# Side-chain recognition between a minibinder and Naegleria profilin

The target was profilin from Naegleria.

Target sequence: MSWTPFVDSQFVAPSNGLIQKGLIMGRDGTVWGVSDGWAVTAQEAKNLAGQVANPSSVPASGITLGGVKYMGLVADEENFQGFSSSKKQGVSGVVLKSAVIIGLFGEPHKNPNAYSFLKGVADSLVNAGTLQ

Starting binder sequence: MVRRLYREFKRARTERAKRRVLRRARRESRRVVDAGAPSDLIGEYAPFIWLMVLRLREFVRRLRR

Computed backbone of the complex, before any changes:
């Protein structure tokens, strides 16, 4: 069973436009679900998994998803944030034991808004036992 | 396998019985994560657990409306 319907129903639709596209993947970079129209490749997901495992590398390398490179703003064991000034879009991620949850956002929204929403979704899924 | 647990969840006729199946599914999901199972196996559990949670909420809402 794919996580793509859950990405749409849990990350995107409830955000009222804050989260434009969503991605959920396992800690090894296996994509479980991704919004239609976000061309996240398997290699991009694998690279991101490595960056999640070594977050100090993110400022130098940036985060590449859907063919867009985002300047790495924040990265630690629990979250990461990136922004592309040329696309006027950013990515925000929540790191869990079982998975990584990522959201794409754009103007007028900012990284803290996207993170706060995604963290709430992540917490709900952990509390429900859906994720760890 | 979690698909079997989901079928059992659907067959259960009471809130208590459904909650028991959900607890078993959660336990198994945690076990495979802790054991370092392949990510595609871990990812299979989550959609079914979420479906159980949603259907349980709907079941309870209809009983207490």
């Amino acid at each position: 069973m794919s996580w793509t319907p859950f990405v749409d129903s849990q990350f995107v639709a409830p955000s009222n436009g804050l989260i434009q596209k969503g991605l959920i993947m396992g800690r090894d970079g296996t994509v479980w679900g991704v919004s239609d129209g976000w061309a996240v490749t398997a290699q991009e997901a694998k690279n991101l998994a490595g960056q999640v495992a070594n977050p100090s590398s993110v400022p130098a390398s940036g985060i590449t998803l859907g063919g867009v490179k985002y300047m790495g703003l924040v990265a630690d064991e629990e979250n990461f944030q990136g922004f592309s000034s040329s696309k006027k879009q950013g990515v925000s991620g929540v790191v869990l034991k079982s998975a990584v949850i990522i959201g794409l956002f754009g103007e007028p929204h900012k990284n803290p808004n996207a993170y706060s929403f995604l963290k709430g979704v992540a917490d709900s899924l952990v509390n429900a036992g859906t994720l760890q | 396998m979690v698909r079997r647990l989901y079928r059992e969840f659907k067959r259960a006729r009471t809130e208590r019985a459904k909650r028991r199946v959900l607890r078993r599914a959660r336990r198994e999901s945690r076990r495979v994560v802790d054991a370092g199972a392949p990510s595609d196996l871990i990812g299979e559990y989550a959609p079914f657990i979420w479906l159980m949670v949603l259907r349980l909420r709907e079941f309870v809402r209809r009983l207490r409306r």

Nothing was measured in the laboratory; every structure and every effect on binding is a model's prediction.

## The contacts with the target's C-terminal tail

The first candidate carried Arg26His + Arg30Met + Ala46Lys + Leu51Tyr, and predicted binding went down relative to the starting design, which remained the baseline. In that baseline, binder Arg26 hydrogen-bonded to the backbone of target Ala128, and Arg30 grazed target Gln132. Binder Ala46 lay against target Trp3 and Thr130, and Leu51 against target Met1 and Phe6. The candidate could not be placed reliably, and no single replacement could be blamed.

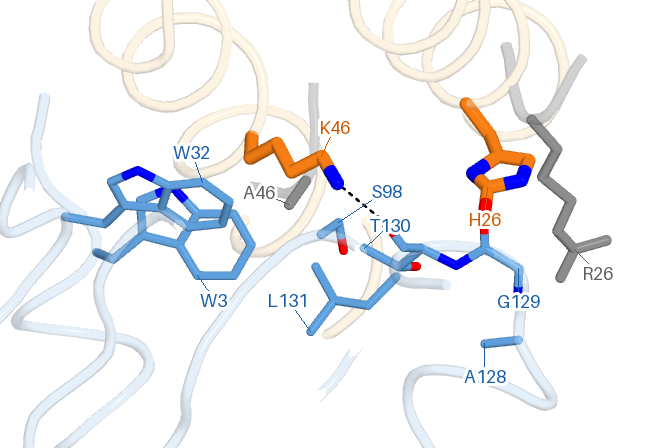
Ala46Lys and Arg26His near target Trp3, Ala128 and Thr130, with old side chains in gray, new ones in orange and target residues in blue. The close-ups each come from a single predicted structure, whose polar contacts are dashed; the text follows the consensus of the predictions, so the two can differ.

When Ile49Thr was made, predicted recognition of the target deteriorated. Ile49, on the binder's third helix, had rested against target Thr130. The model found no dependable arrangement with threonine, but the smaller, more polar side chain probably gave up useful nonpolar contact.

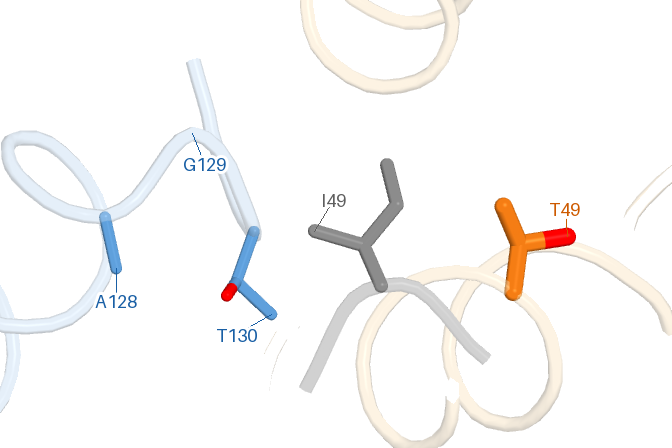
Ile49Thr superimposed on the baseline pose, beside target Ala128, Gly129 and Thr130.

It seemed from the model that Arg26Met + Ala46Ile was unfavorable to binding, and the geometry of the complex became uncertain. Methionine could not reproduce the arginine's hydrogen bond to target Ala128, while branched isoleucine may have crowded target Trp3 and Thr130. Either could account for the loss.

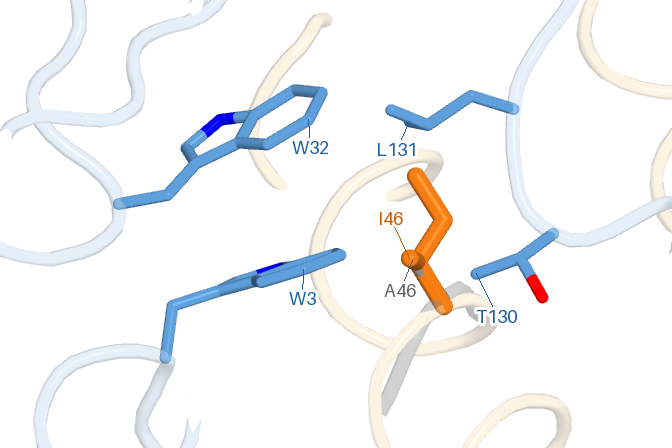
Ala46Ile among target Trp3, Trp32, Thr130 and Leu131.

## The surface around target Trp3 and Trp32

Following Gly43Ala, the modelled complex was about equally stable. Alanine kept the backbone hydrogen bond from this third-helix position to target Trp3 and added contact with target Trp32, but binder Ser39 lost its backbone hydrogen bond to that same Trp32. Gain and loss may have cancelled, and the baseline kept glycine.

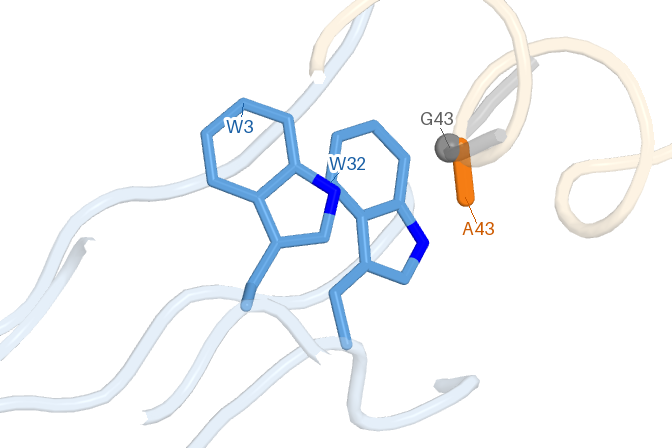
Gly43Ala beside target Trp3 and Trp32.

With Val33His + Ser39Lys + Ala46Thr + Trp50Ser in the binder, predicted binding fell. Binder Val33 had touched target Lys97, Ser98 and Gln132, Ser39 had hydrogen-bonded to target Asp28 and Trp32, and Trp50 had covered target Phe6 and Gln10. With these sites and position 46 all altered, and no trustworthy pose to inspect, the cause remained unresolved.

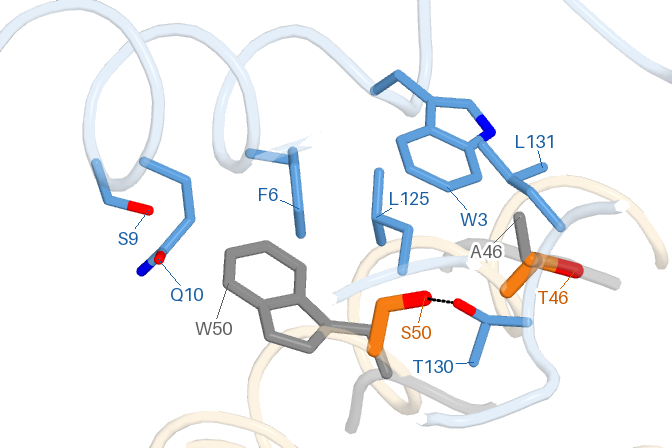
Trp50Ser and Ala46Thr near target Trp3, Phe6, Gln10 and Thr130.

Once Ala46Ser + Pro47Phe was made, predicted recognition improved greatly, and this candidate became the baseline. Binder Ser46 stayed against target Trp3 and formed a hydrogen bond to the backbone of target Thr130. Phe47 met target Met1 and Trp3, as proline had. Elsewhere, binder Ser29 gained hydrogen bonds to target Gln132, and binder Trp50 lost touch with target Gln10. An aromatic ring offers a broad nonpolar face, and removing proline may have eased the helix, but this pair alone could not apportion the credit.

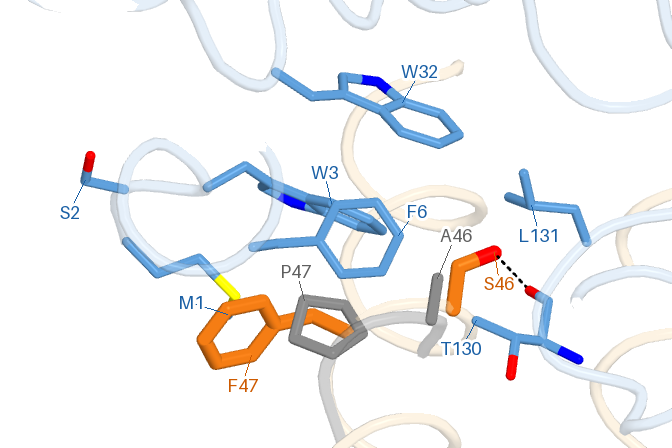
Ala46Ser and Pro47Phe with target Met1, Trp3, Phe6 and Thr130.

Placed in the new baseline, Gly43Phe appeared strongly unfavorable to predicted binding. Glycine had only brushed target Trp3 and Trp32, whereas phenylalanine contacted both, along with target Met1 and Ser2. The added contacts did not explain the loss; possibly the ring intruded where the helix needed to approach closely.

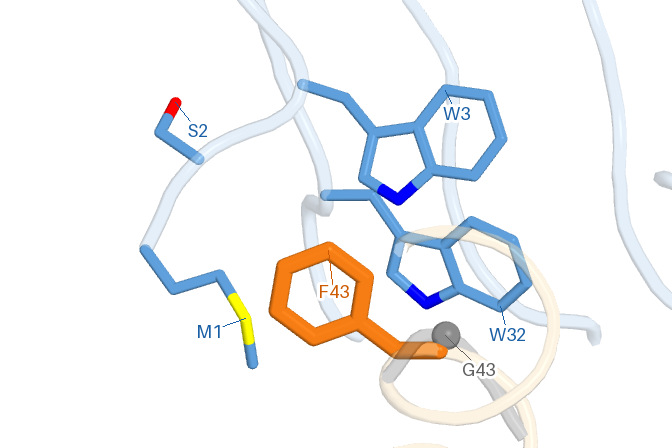
Gly43Phe with target Met1, Ser2, Trp3 and Trp32.

Following Ser46Arg + Phe47Ile, the computed complex was far less stable and had no well-defined geometry. A long, charged arginine may have been hard to house where serine had fitted between target Trp3 and Thr130. Isoleucine, meanwhile, removed the aromatic face presented to target Met1 and Trp3.

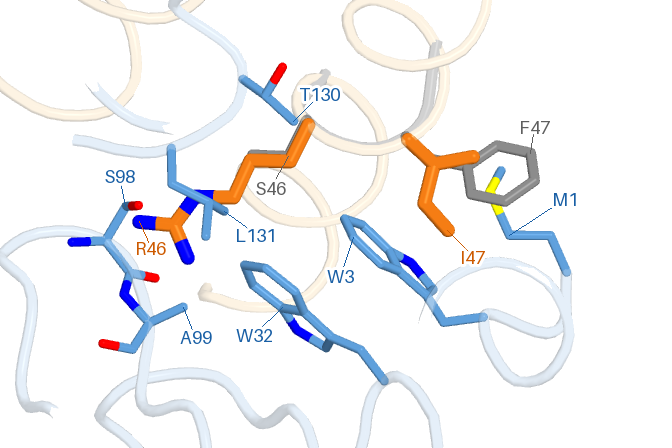
Phe47Ile and Ser46Arg overlaid on the baseline pose, near target Met1, Trp3, Trp32 and Thr130.

When the binder received Val33Pro + Gly43Tyr + Glu44Leu + Trp50Met, predicted binding dropped sharply. In the baseline, binder Val33 adjoined target Lys97 and Gln132, Glu44 met target Met1, and Trp50 met target Phe6. New contacts could not be assigned with confidence. Proline within the second helix and bulk at position 43 were both plausible liabilities.

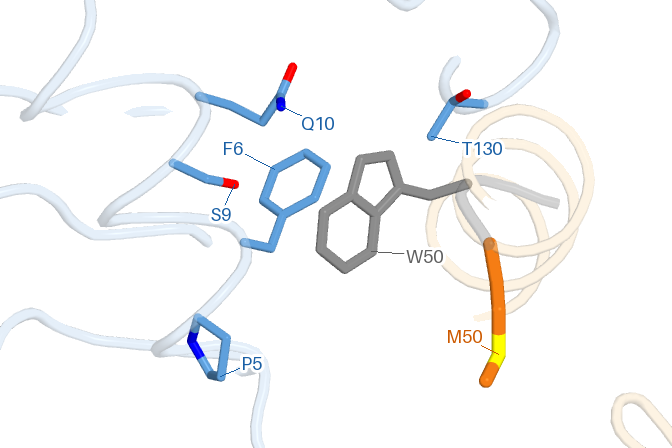
Trp50Met laid onto the baseline pose, near target Pro5, Phe6, Ser9 and Gln10.

## Between the target's first helix and its tail

When Trp50His was made, computed recognition improved, and histidine entered the baseline. Tryptophan had rested on target Phe6, while histidine reached target Trp3, Gln10 and Thr130 as well. Binder Arg30, Ser46 and Phe47 also gained contact with target Gln132, Trp32 and Ser2, respectively. The smaller polar ring probably suited this partly aromatic, partly polar site and let the helix settle closer.

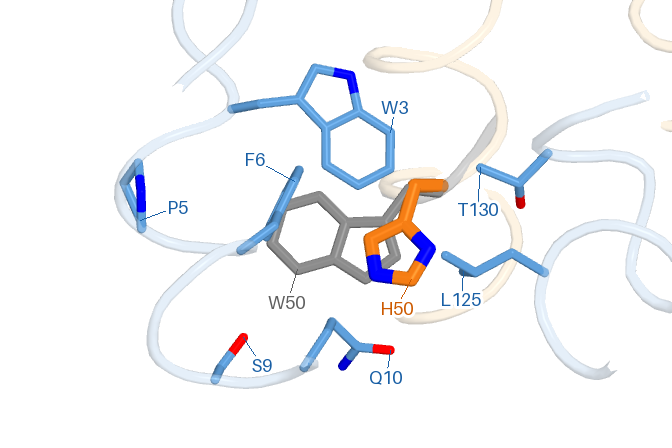
Trp50His among target Trp3, Phe6, Gln10 and Thr130.

The reversal Ser46Ala seemed inconsequential for predicted binding, and serine stayed. Alanine gave up the hydrogen bond to the backbone of target Thr130 but still nestled against that residue and target Trp3 and Trp32. The bond was apparently dispensable, which suggested that Pro47Phe had supplied most of the earlier paired gain.

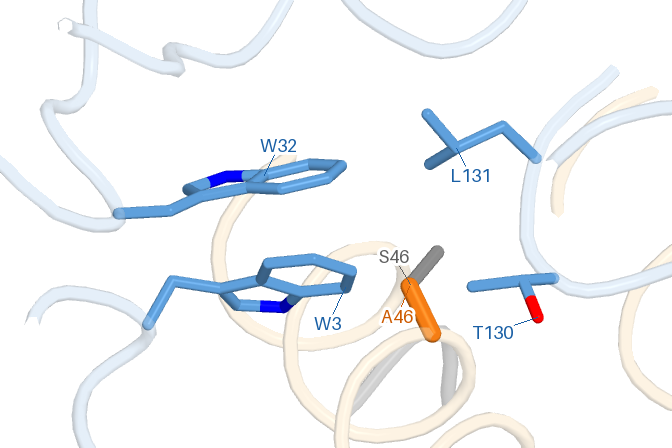
Ser46Ala with target Trp3, Trp32 and Thr130.

After Val53Tyr, the modelled complex was about as stable as the baseline, which was retained. Valine had scarcely reached target Ala128 and Thr130. Tyrosine leaned on Ala128, and binder His50 gained a hydrogen bond to target Thr130. However, binder Arg30 and Ile49 lost their contacts with target Gln132 and Thr130, so the larger ring seemed merely to redistribute interactions.

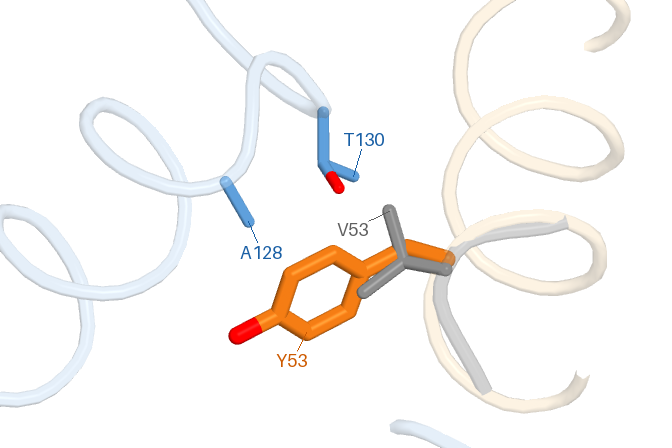
Val53Tyr beside target Ala128 and Thr130.

## The binder's second and third helices

With Arg30Asn + Glu44Ile + Ser46Leu + Phe47Ile, predicted binding went down steeply, and no reliable complex emerged. Binder Arg30 and Glu44 had touched target Gln132 and Met1, respectively, while Phe47 had spanned target Met1, Ser2, Trp3 and Phe6. Enlarging position 46 while removing the neighboring ring again accompanied a large loss, though the effects were not separated.

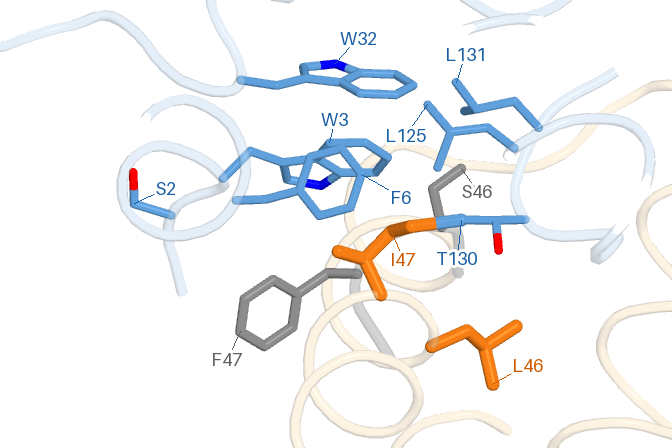
Phe47Ile and Ser46Leu near target Trp3, Phe6, Trp32 and Thr130.

When Gly43Tyr was made alone, predicted recognition deteriorated. Unlike glycine, tyrosine pressed against target Met1, Trp3 and Trp32 and hydrogen-bonded to the backbone of target Met1 and Ser2. Binder Ile42 also reached target Ser98. Yet binder Phe47 parted from target Trp3, and binder Ser29 and Ser39 lost backbone hydrogen bonds to target Gln132 and Trp32. The ring apparently made its contacts at the expense of the wider fit.

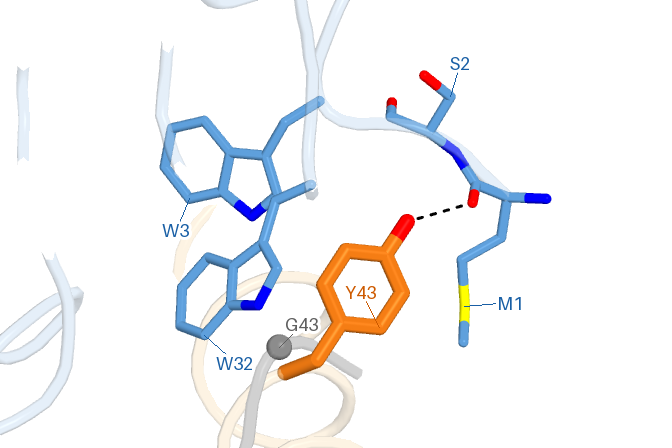
Gly43Tyr with target Met1, Ser2, Trp3 and Trp32.

In the model, Val32Leu + Ser46Ala seemed to matter little for binding, and the baseline stood. Neither valine nor leucine at binder position 32 engaged the target steadily, and alanine again traded the hydrogen bond to target Thr130 for simple contact. Binder Ser29 lost its hydrogen bonds to target Gln132, suggesting that these too were expendable.

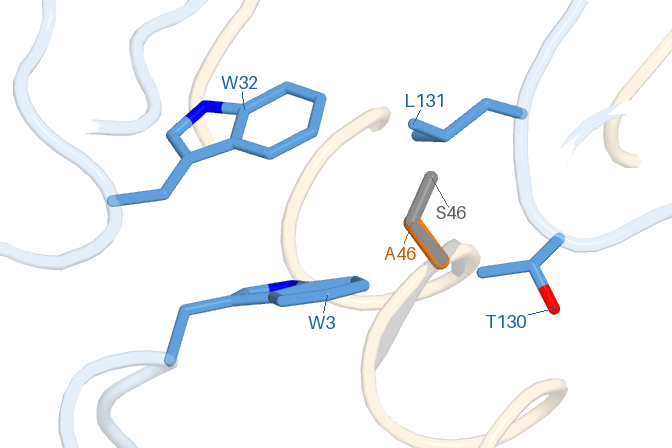
Ser46Ala amid target Trp3, Trp32, Thr130 and Leu131.

Following Arg26Ile + Ser46Ala + His50Asn + Arg65Gln, the complex was predicted to be more stable, and all four replacements passed into the baseline. Binder Asn50 kept histidine's contacts with target Trp3, Phe6 and Thr130 and formed a hydrogen bond to target Gln10. Ile26 stayed against target Gly129 without arginine's bond to target Ala128, and Ala46 lay against target Trp3 and Trp32. Binder position 65 had no lasting contact before or after. An amide is a natural partner for glutamine, so Asn50 offered a plausible explanation, but it was not examined alone.

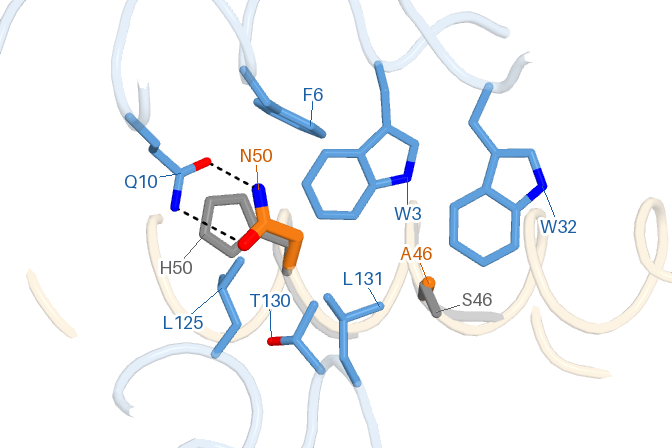
His50Asn and Ser46Ala with target Trp3, Phe6, Gln10, Trp32 and Thr130.

## The flanks at target Met1 and Trp32

With Ile42Met + Phe47His in this binder, predicted binding fell markedly, leaving the pose in doubt. Binder Ile42 had rested on target Trp32, and Phe47 on target Met1, Ser2, Trp3 and Phe6. A more polar ring may have matched that largely nonpolar patch poorly, although the flexible methionine could also have contributed.

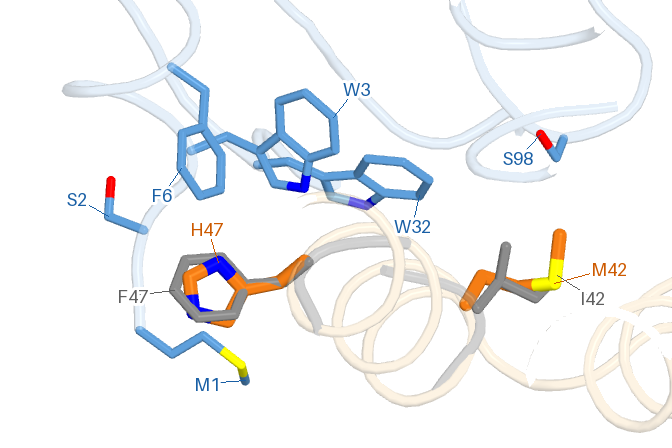
Phe47His and Ile42Met superimposed on the baseline pose, near target Met1, Trp3, Phe6 and Trp32.

When Arg30Gln + Phe48Met was made, computed recognition continued essentially unaltered, and neither replacement was kept. Binder Gln30 preserved the contact with target Gln132, and Met48 the contact with target Met1, which binder Arg3 now touched too. Both positions seemed to accept another side chain able to reach the same partner.

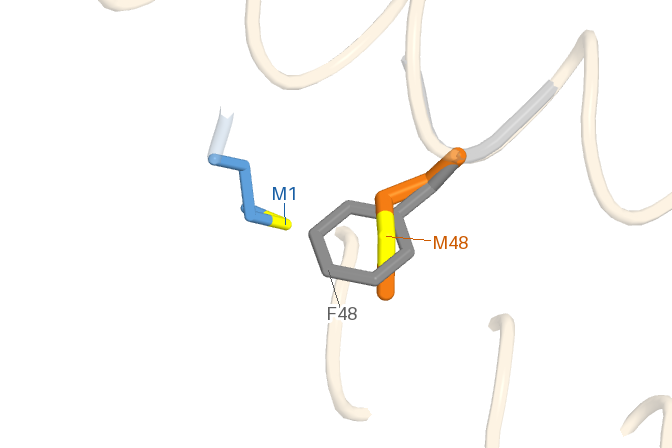
Phe48Met beside target Met1.

Ser39Ile, placed in the baseline, appeared highly unfavorable to predicted binding. Serine had hydrogen-bonded to target Asp28 and Trp32 from the start of the third helix. No credible pose was obtained with isoleucine, whose side chain cannot make such bonds and probably put nonpolar bulk beside the aspartate's charge.

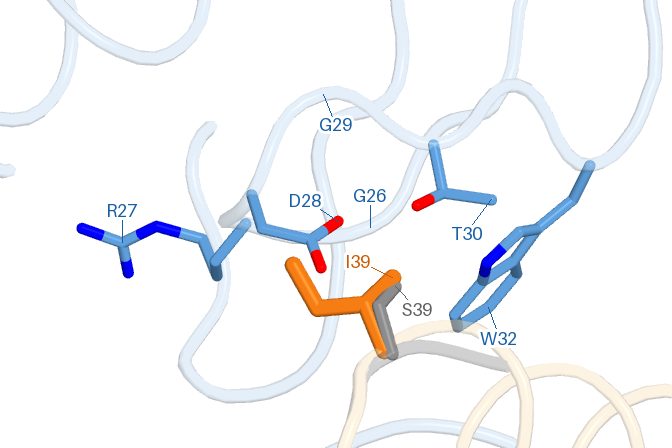
Ser39Ile overlaid on the baseline pose, near target Asp28, Thr30 and Trp32.

## The interface as a whole

The best design overall carried Arg26Ile + Pro47Phe + Trp50Asn + Arg65Gln relative to the start, and was predicted to bind far better, with a confidently modelled interface.

Final binder sequence: MVRRLYREFKRARTERAKRRVLRRAIRESRRVVDAGAPSDLIGEYAFFINLMVLRLREFVRRLRQ

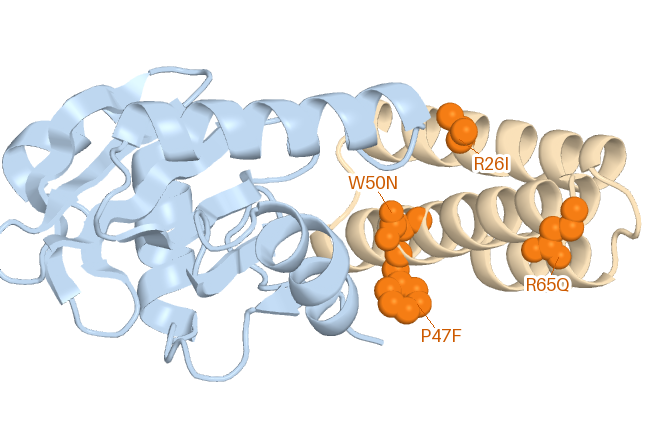
The whole final complex, with the target in pale blue, the binder in pale orange and side chains that differ from the start as orange spheres.

The predictions favored a third helix fitted closely to target Met1, Trp3, Phe6 and Trp32. On the binder, this meant phenylalanine at 47, glycine or alanine at 43, and alanine or serine at 46. Position 50 did best with a compact polar side chain that reached target Gln10, either histidine or, in combination, asparagine. Hydrogen-bonding serine was preferred at 39, facing target Asp28 and Trp32, and nonpolar isoleucine at 49, facing target Thr130. From the second helix, binder Val33 lay against target Lys97 and Asp34 formed a salt bridge with it, though neither contribution was isolated. Binder positions 30, 32, 48 and 53 tolerated some variation.

The predictions argued most directly against aromatic rings at binder position 43, isoleucine at 39 and threonine at 49. Residues larger than serine at 46, and isoleucine or histidine at 47, were also disfavored, although they appeared only alongside other replacements. Extra contacts alone did not ensure better predicted binding, which seemed to depend on each side chain suiting the space and polarity opposite it.